Edits to an antibody Fv against Spherulin-3A

The target was Spherulin-3A from Physarum polycephalum: MSVCKGVSGNPAKGEVFLYKHVNFQGDSWKVTGNVYDFRSVSGLNDVVSSVKVGPNTKAFIFKDDRFNGNFIRLEESSQVTDLTTRNLNDAISSIIVATFESA

The starting Fv, numbered sequentially along each chain, was: VH: EVQLVESGGGLVQPGGSLRLSCAASGFTFSKSAMNWVRQAPGKGLEWVGEIRSKANGYTTHYAESVKGRFTISRDDSKNSLYLQMNSLKTEDTAVYYCARNPYRNIPELLGLGAIDPWGQGTTVTVSS VL: DIVMTQTPLSLSVTPGQPASISCKSSQSLVNRFGLILLNWVLQKPGQSPQRLIYEVDARASGVPDRFSGSGSGTDFTLKISRVEAEDVGVYYCMQGYDLPTFGQGTKLEIK

This is the structural model for those sequences.
């Protein structure tokens, strides 16, 4: 299962934490793989307002399903406290979670 | 620690065949695309081909210089990568490296070509 | 096929002096996601190649900070701020935008 509801702490390698409200508040989800359509996950579509990305992990978050539409790329260990600064607040419908090895 | 160990190199006559193997450990082999890269004596590096993960349909791609003659395969249950080389030519003489694509979970659309780490190599000599 | 052209093909450098290697691609290496998949690889004498720099300017684990990468969509540079004896070997640029291709290599020697 590439999505599990509920998180604590900070994401590990290969993990992205999605939060319903800004500043990492509200309902949360741990994502460990690619999600082609957030509508396939109960409560997730178009609700995400903040994000944390694990080490050695890149995330590509997209406005439309199947990796379409406007997107942003998030680098390893990065955080976005408020997706409205990126015009993606409550609009995310798909995600690519790519892990990489730096060594 | 990630390890890639090639074997199966040797001396073969032009027109012959040879099968190289690569034993992988220290990472989740089944989720990584894998590459073969070669280096002719005294020359630079030349990419030979790739095989993608099961999630990406085990799709293969080859350099034009080997297309139709070489076949890349993998056995995820044995953490092994293979290179079947047929119709060998003297210009195929090289050290052959097994190498990993360090990006995992890569959709085909992303185009994240990368190679790290490399094995120690196995030598193929094609000579009369 | 994307052609990668390195200059110079050979360098002889006094220890402690800087070195710079250029790599030019026959087309832009910026993919649709804004990633530039340009790598630098070092092959020390008698060894397998090892990754030095990835994504233009990111150093691989264990690579000293005297190595730095820079560049744009077709023009890329590897710099060594102070060359040391352990830096000898052949440096290759490699593109990962399409089917990977390598530059010709630049042999670095100490004089």
């Amino acid at each position: 299962m590439s999505v599990c509801k509920g998180v604590s702490g900070n994401p590990a390698k290969g993990e992205v934490f999605l939060y319903k409200h800004v500043n990492f508040q509200g309902d949360s989800w741990k994502v460990t793989g690619n999600v082609y359509d957030f509508r396939s996950v109960s409560g997730l579509n178009d609700v995400v307002s903040s994000v944390k990305v694990g080490p050695n992990t890149k995330a590509f978050i997209f406005k439309d399903d199947r990796f379409n539409g406007n997107f942003i790329r998030l680098e390893e260990s990065s955080q976005v406290t408020d997706l409205t600064t990126r015009n993606l607040n409550d609009a995310i419908s798909s995600i690519i979670v790519a892990t990489f090895e730096s060594a | 620690e990630v390890q890639l160990v090639e074997s199966g190199g040797g001396l073969v006559q032009p027109g012959g065949s040879l099968r190289l193997s690569c034993a992988a450990s220290g990472f989740t082999f089944s989720k990584s695309a894998m590459n073969w890269v070669r280096q002719a004596p005294g020359k630079g590096l030349e990419w030979v081909g790739e095989i993608r993960s099961k999630a990406n349909g085990y799709t293969t791609h080859y350099a034009e210089s080997v297309k139709g003659r070489f076949t890349i395969s993998r056995d995820d249950s044995k953490n092994s990568l293979y290179l079947q080389m047929n119709s060998l030519k003297t210009e195929d003489t090289a050290v052959y490296y097994c190498a990993r694509n360090p990006y995992r979970n890569i959709p085909e659309l992303l185009g994240l070509g990368a190679i790290d780490p490399w094995g120690q190599g196995t030598t193929v000599t094609v000579s009369s | 096929d994307i052609v990668m052209t390195q200059t110079p093909l050979s360098l002889s450098v006094t220890p402690g002096q800087p070195a710079s290697i250029s790599c030019k691609s026959s087309q832009s290496l910026v993919n649709r996601f804004g990633l530039i998949l340009l790598n630098w690889v070092l092959q020390k004498p008698g060894q397998s190649p090892q990754r030095l720099i990835y994504e233009v300017d990111a150093r691989a684990s264990g690579v000293p900070d005297r190595f730095s990468g820079s560049g744009s969509g077709t023009d890329f540079t590897l710099k060594i701020s102070r060359v040391e004896a352990e830096d000898v070997g052949v440096y290759y640029c490699m593109q990962g935008y399409d089917l990977p291709t390598f530059g010709q290599g630049t042999k670095l020697e100490i004089k």

Every structure and outcome described here was predicted by computation, and none was measured.

The first step, VH P102A/R104L, was predicted to be affinity-neutral, and the starting design remained the baseline. In CDR-H3, VH A102 kept the proline's backbone hydrogen bond with target E101 but no longer packed against that residue. VH L104 kept the arginine's backbone bond with target T99 and came to rest against target E101. The pair was probably tolerated because these bonds joined main chain to main chain and could survive a change of side chain.

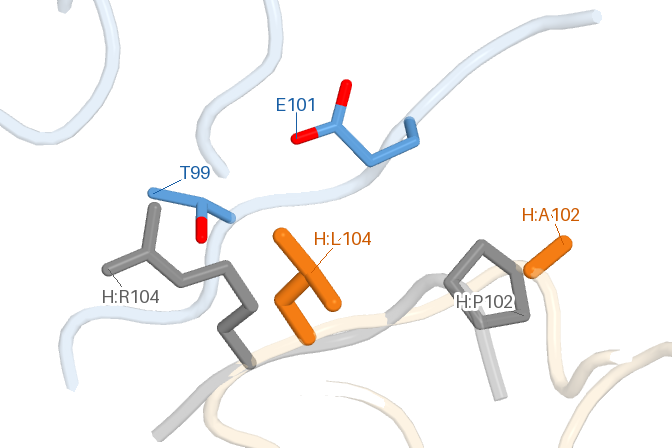
VH P102A/R104L beside target T99 and E101, with old side chains in gray, new ones in orange and target residues in blue. Dashes in these pictures mark polar contacts in a single prediction; the text goes by what most predictions agree on, which may be fewer bonds.

When VH Y103H/N105S was introduced, the prediction was looser binding, and the pair was dropped. In the baseline, VH Y103 lay against target F100, and the backbone of VH N105 hydrogen-bonded to target N34. The variant could not be placed reliably on the target, so its contacts were unknown. A smaller, more polar histidine may have been a poorer partner for the phenylalanine, although the effects of the two edits could not be separated.

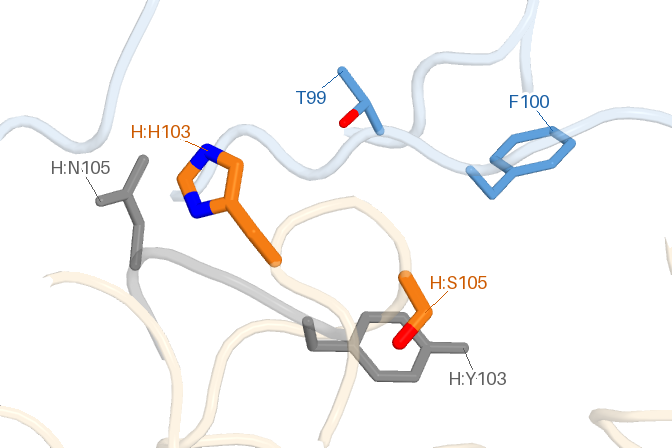
VH Y103H/N105S near target T99 and F100, with the old binder laid onto the new pose.

The VH Y103W form was predicted to grip the target more tightly and became the baseline. Where tyrosine had packed only against target F100, tryptophan also reached target K58, A98 and T99. Its broad indole ring covered more of these strands, which plausibly explained the gain. Elsewhere, VH L109 met target F67, while VL G34 lost its backbone hydrogen bond to target R73.

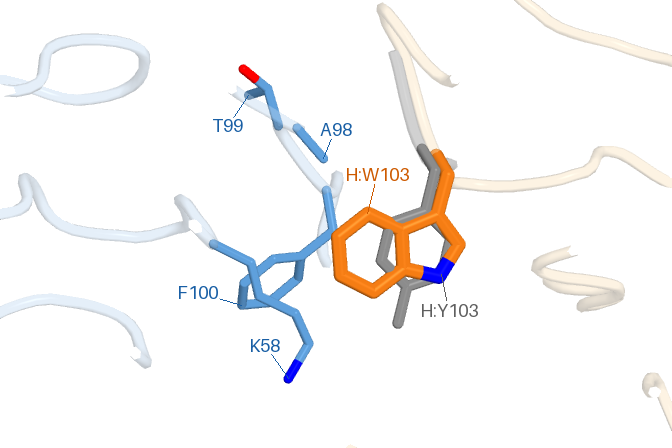
VH Y103W with target K58, A98, T99 and F100.

Adding VH P102A/R104A and VL L38M was expected to make binding weaker, so the baseline stood. Both alanines preserved the backbone bonds, and VH A102 packed against target F100 instead of E101. Removing VH R104 took away the packing and salt bridge it now made with target E101, along with its closeness to the like charge of target K13. VL position 38 had no steady contact as either residue, but VL F33 left target F60, and VH P107 left target N34. The decline may have reflected these scattered losses, and no single edit could be blamed.

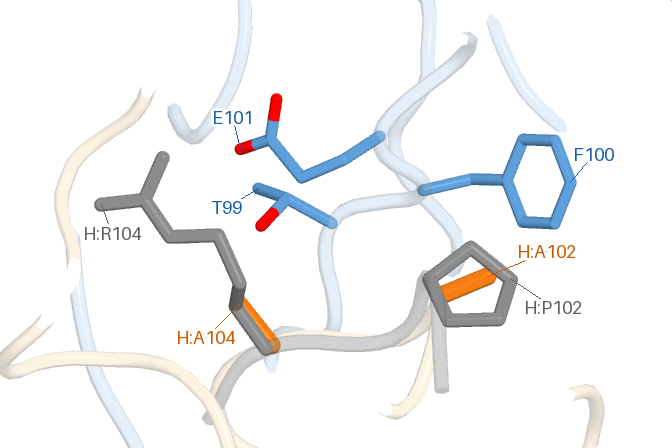
VH P102A/R104A with target T99, F100 and E101.

For the modelled complex, VH S32Y was an affinity-neutral change and was not adopted at this step. The CDR-H1 serine had made no steady contact, whereas the longer tyrosine lay against target E101 and hydrogen-bonded to it. VL R51 also gained a bond to the backbone of that glutamate. However, VH R104 lost its salt bridge to the same residue and VH L109 left target F67, so gains and losses may have cancelled.

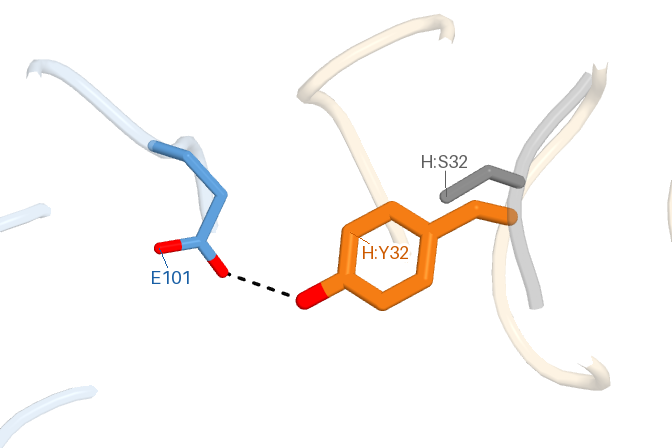
VH S32Y beside target E101.

Introducing VH P102A/W103H with VL L99R gave far looser predicted binding, and the edits were discarded. No dependable pose emerged. In the baseline, VH P102 had engaged target E101, VH W103 had spanned the patch around target F100, and VL L99 had made no steady contact. Since VH P102A had been tolerated in the first step, loss of the indole was a plausible cause, though the new charge in CDR-L3 might also have contributed.

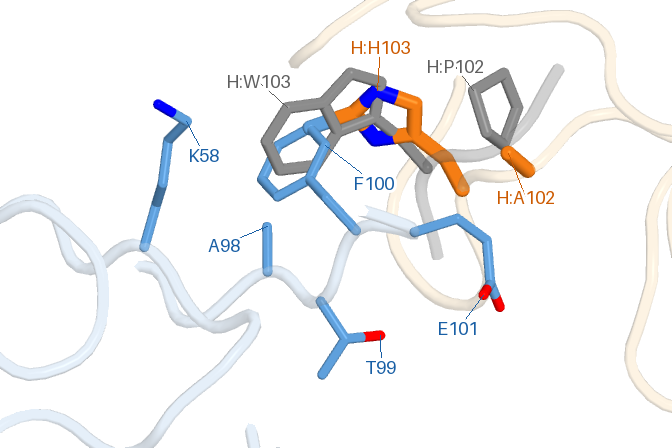
VH P102A/W103H with target K58, A98, T99, F100 and E101.

The VH P102K/P107V/L110Y form gripped the target far less tightly in the prediction and was set aside. Besides the contact of VH P102 with target E101, the baseline had VH P107 against target N34, F67 and I96, and VH L110 against target F60 and I96. The variant's placement was too uncertain to show what replaced these contacts. Proline restricts the backbone, so removing both may have loosened CDR-H3, and the bulkier tyrosine may have fitted the leucine's site poorly.

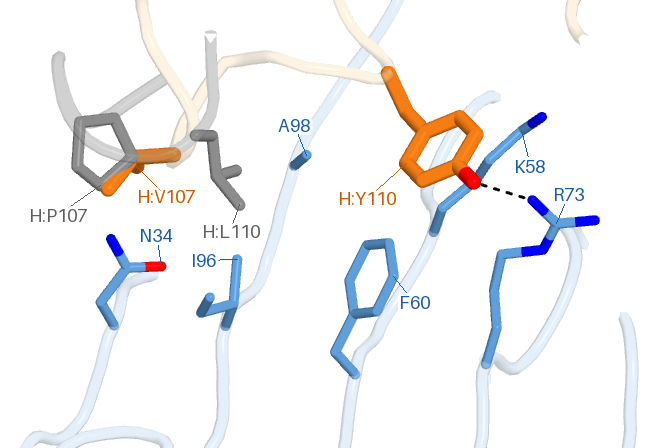
VH P107V/L110Y near target N34, K58, F60, R73, I96 and A98, with the old binder laid onto the new pose.

Adding VH R104P/N105D and VL F33L was computed to make binding much weaker, leaving the baseline unchanged. VL F33 had nestled among target F60, F62 and F71, while the backbones of VH R104 and N105 had bonded to target T99 and N34, respectively. Without a trustworthy pose, each edit remained suspect. Leucine offered the aromatic cluster less surface, proline lacked an amide hydrogen for backbone pairing, and aspartate brought a negative charge to the interface.

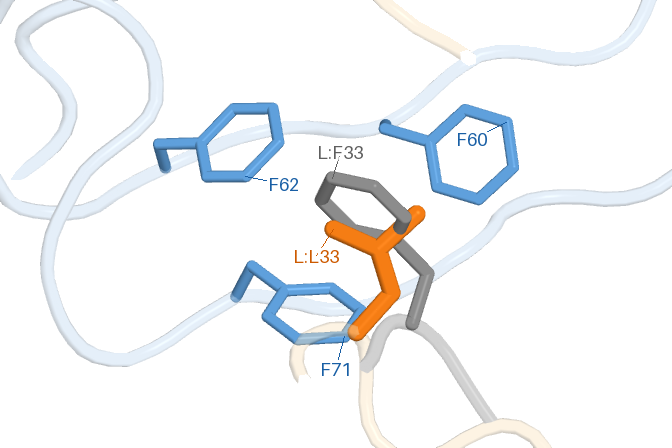
VL F33L with target F60, F62 and F71.

The VL Y54V variant was predicted to be affinity-neutral and was not retained. This framework tyrosine only grazed target F100 in the baseline, and valine did the same, so there was apparently little to lose. Other contacts shifted in both directions: VH P102 gained packing against target F100, for example, while VH L110 drew away from target I96.

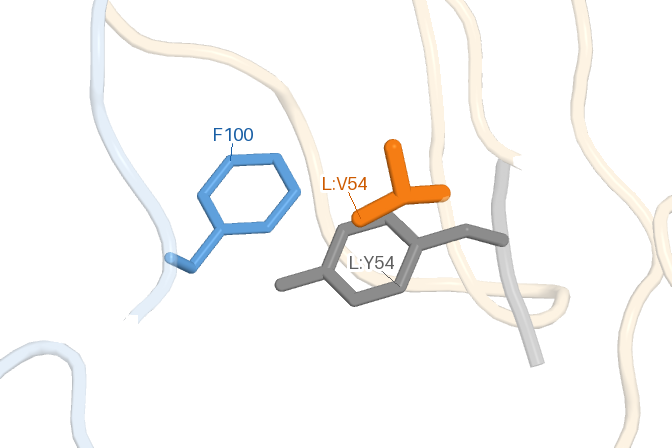
VL Y54V beside target F100.

With VH S32Y/I106V and VL D98G introduced, the prediction was tighter binding, and all three edits entered the baseline. VH Y32 again supplied the hydrogen bond and packing with target E101 that serine lacked, and the VH R104 salt bridge again disappeared. VH V106 touched target A98 as isoleucine had, and VL position 98 had no steady contact before or after. VL G34 regained its bond to target R73, and VL Y54 settled against target F100. Because VH S32Y alone had been neutral, the gain presumably needed at least one of its companions, but the contacts did not reveal which.

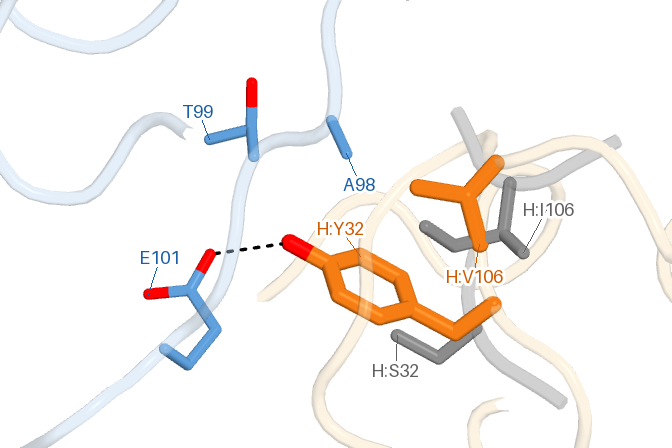
VH S32Y/I106V with target A98, T99 and E101.

The VH Y32H/W103S form was expected to hold the target far less tightly and was rejected. It yielded no reliable arrangement of the complex. Serine was much too small to cover target K58, A98, T99 and F100 as tryptophan had, and histidine may not have reproduced the tyrosine's bond to target E101. The result was consistent with a need for a large ring at VH position 103, without isolating that effect.

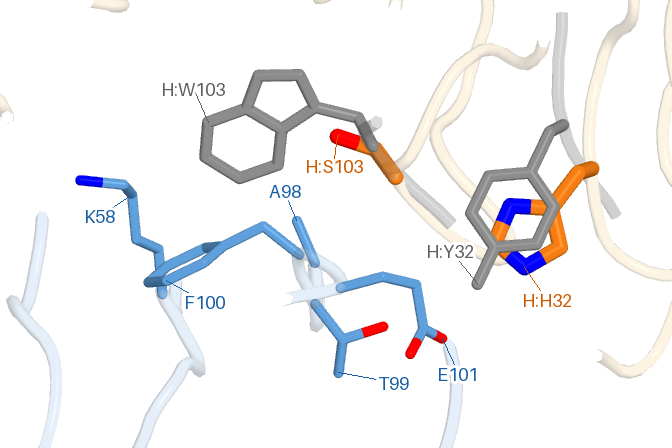
VH Y32H/W103S with target K58, A98, T99, F100 and E101.

Adding VH G111R/L112F made predicted binding tighter, and the pair was carried forward. Neither original residue had touched the target steadily, and VH R111 did not either, but VH F112 reached target F60. VH P107 shifted its packing from target N34 to F67, VH N105 bonded to target N34, and VL R32 bonded to the backbone of target F67. An extra ring against the aromatic patch was a reasonable explanation, although replacing the flexible glycine might also have reshaped the loop.

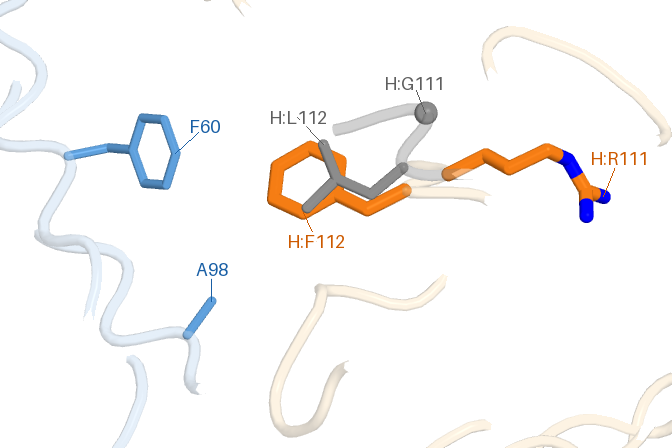
VH G111R/L112F with target F60 and A98.

In the computed complex, VH W103H/V106F with VL S61V was a strongly affinity-reducing change, and the baseline was kept. Previously, VH W103 had covered its strand patch, VH V106 had just brushed target A98, and VL S61 had paired with the backbone of target S102 while touching A103. The new contacts could not be assigned with confidence. Loss of the indole was again a likely contributor, and either of the enlarged side chains could have added crowding.

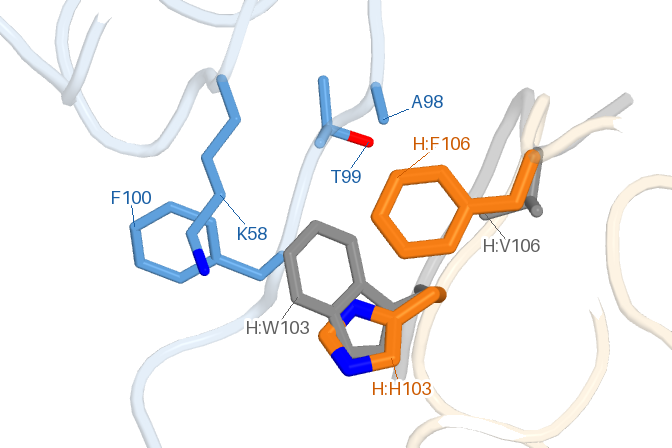
VH W103H/V106F with target K58, A98, T99 and F100.

Introducing VH N105Y with VL S61W led to much looser modelled binding, and neither edit was kept. VH Y105 retained the backbone bond to target N34 and leaned on target T99, but lost the asparagine's hydrogen bond to the backbone of target V97. VL W61 still touched target A103 but gave up the backbone pairing with target S102, and VL Y54 left target F100. Bulky rings seemed a poor exchange for small polar residues lying close to the target's main chain, though the share of each edit was unknown.

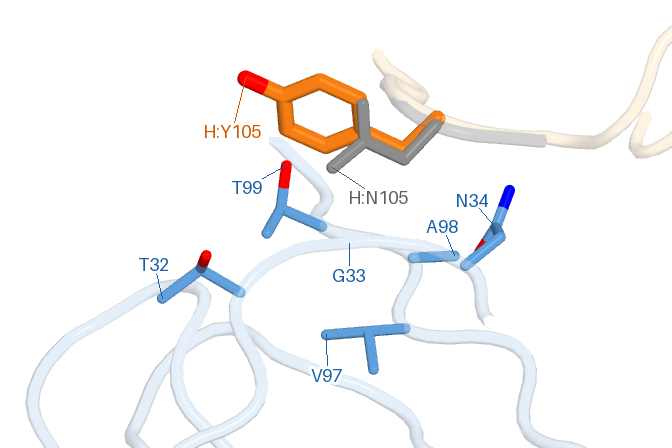
VH N105Y with target T32, G33, N34, V97, A98 and T99.

The VH R100T form was predicted to grip the target less tightly, so the arginine stayed. Its long side chain had rested against target E101, whereas threonine made no steady contact. VH W103 also lost its packing against target T99, and the bonds from VH N105 to target V97 and from VL R32 to target F67 disappeared. The arginine may therefore have helped to position the binding loops as well as touching the target itself.

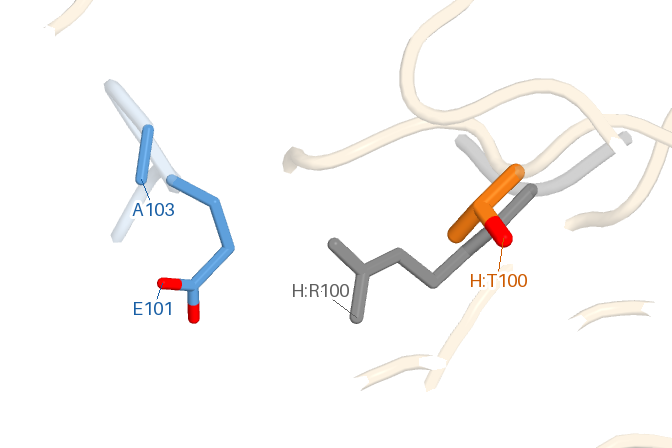
VH R100T with target E101 and A103.

The best design carried VH S32Y/Y103W/I106V/G111R/L112F and VL D98G. It ranked far above the start in predicted binding, with a confidently modelled interface, and its sequence was: VH: EVQLVESGGGLVQPGGSLRLSCAASGFTFSKYAMNWVRQAPGKGLEWVGEIRSKANGYTTHYAESVKGRFTISRDDSKNSLYLQMNSLKTEDTAVYYCARNPWRNVPELLRFGAIDPWGQGTTVTVSS VL: DIVMTQTPLSLSVTPGQPASISCKSSQSLVNRFGLILLNWVLQKPGQSPQRLIYEVDARASGVPDRFSGSGSGTDFTLKISRVEAEDVGVYYCMQGYGLPTFGQGTKLEIK

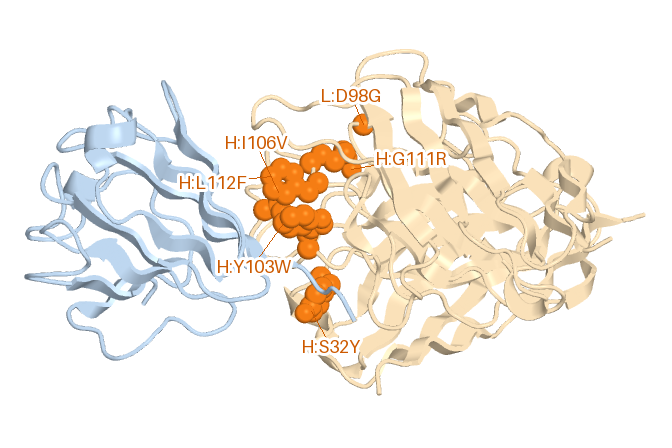
The whole final complex, with the target in pale blue, the binder in pale orange and side chains that differ from the start as orange spheres.

The predictions favored large aromatic side chains over the target's strands. The clearest case was tryptophan at VH position 103, across target K58, A98, T99 and F100. Evidence from combined edits also supported VL F33 and VH F112 on the aromatic patch around target F60, with VH P107 against target F67 and I96. Around target E101, the long VH R100 was preferred to threonine, and VH Y32 supplied a hydrogen bond, although it brought no predicted gain alone.

The favored designs also kept hydrogen bonds to the target's main chain, through the backbones of VH positions 102 and 104 and through the small polar residues VH N105 and VL S61. The VH R104 salt bridge appeared dispensable. The changes to avoid, each seen only in combination, were a smaller, more polar residue at VH position 103, bulky rings at VH position 105 and VL position 61, proline at VH position 104, and the loss of VH P107 or VL F33.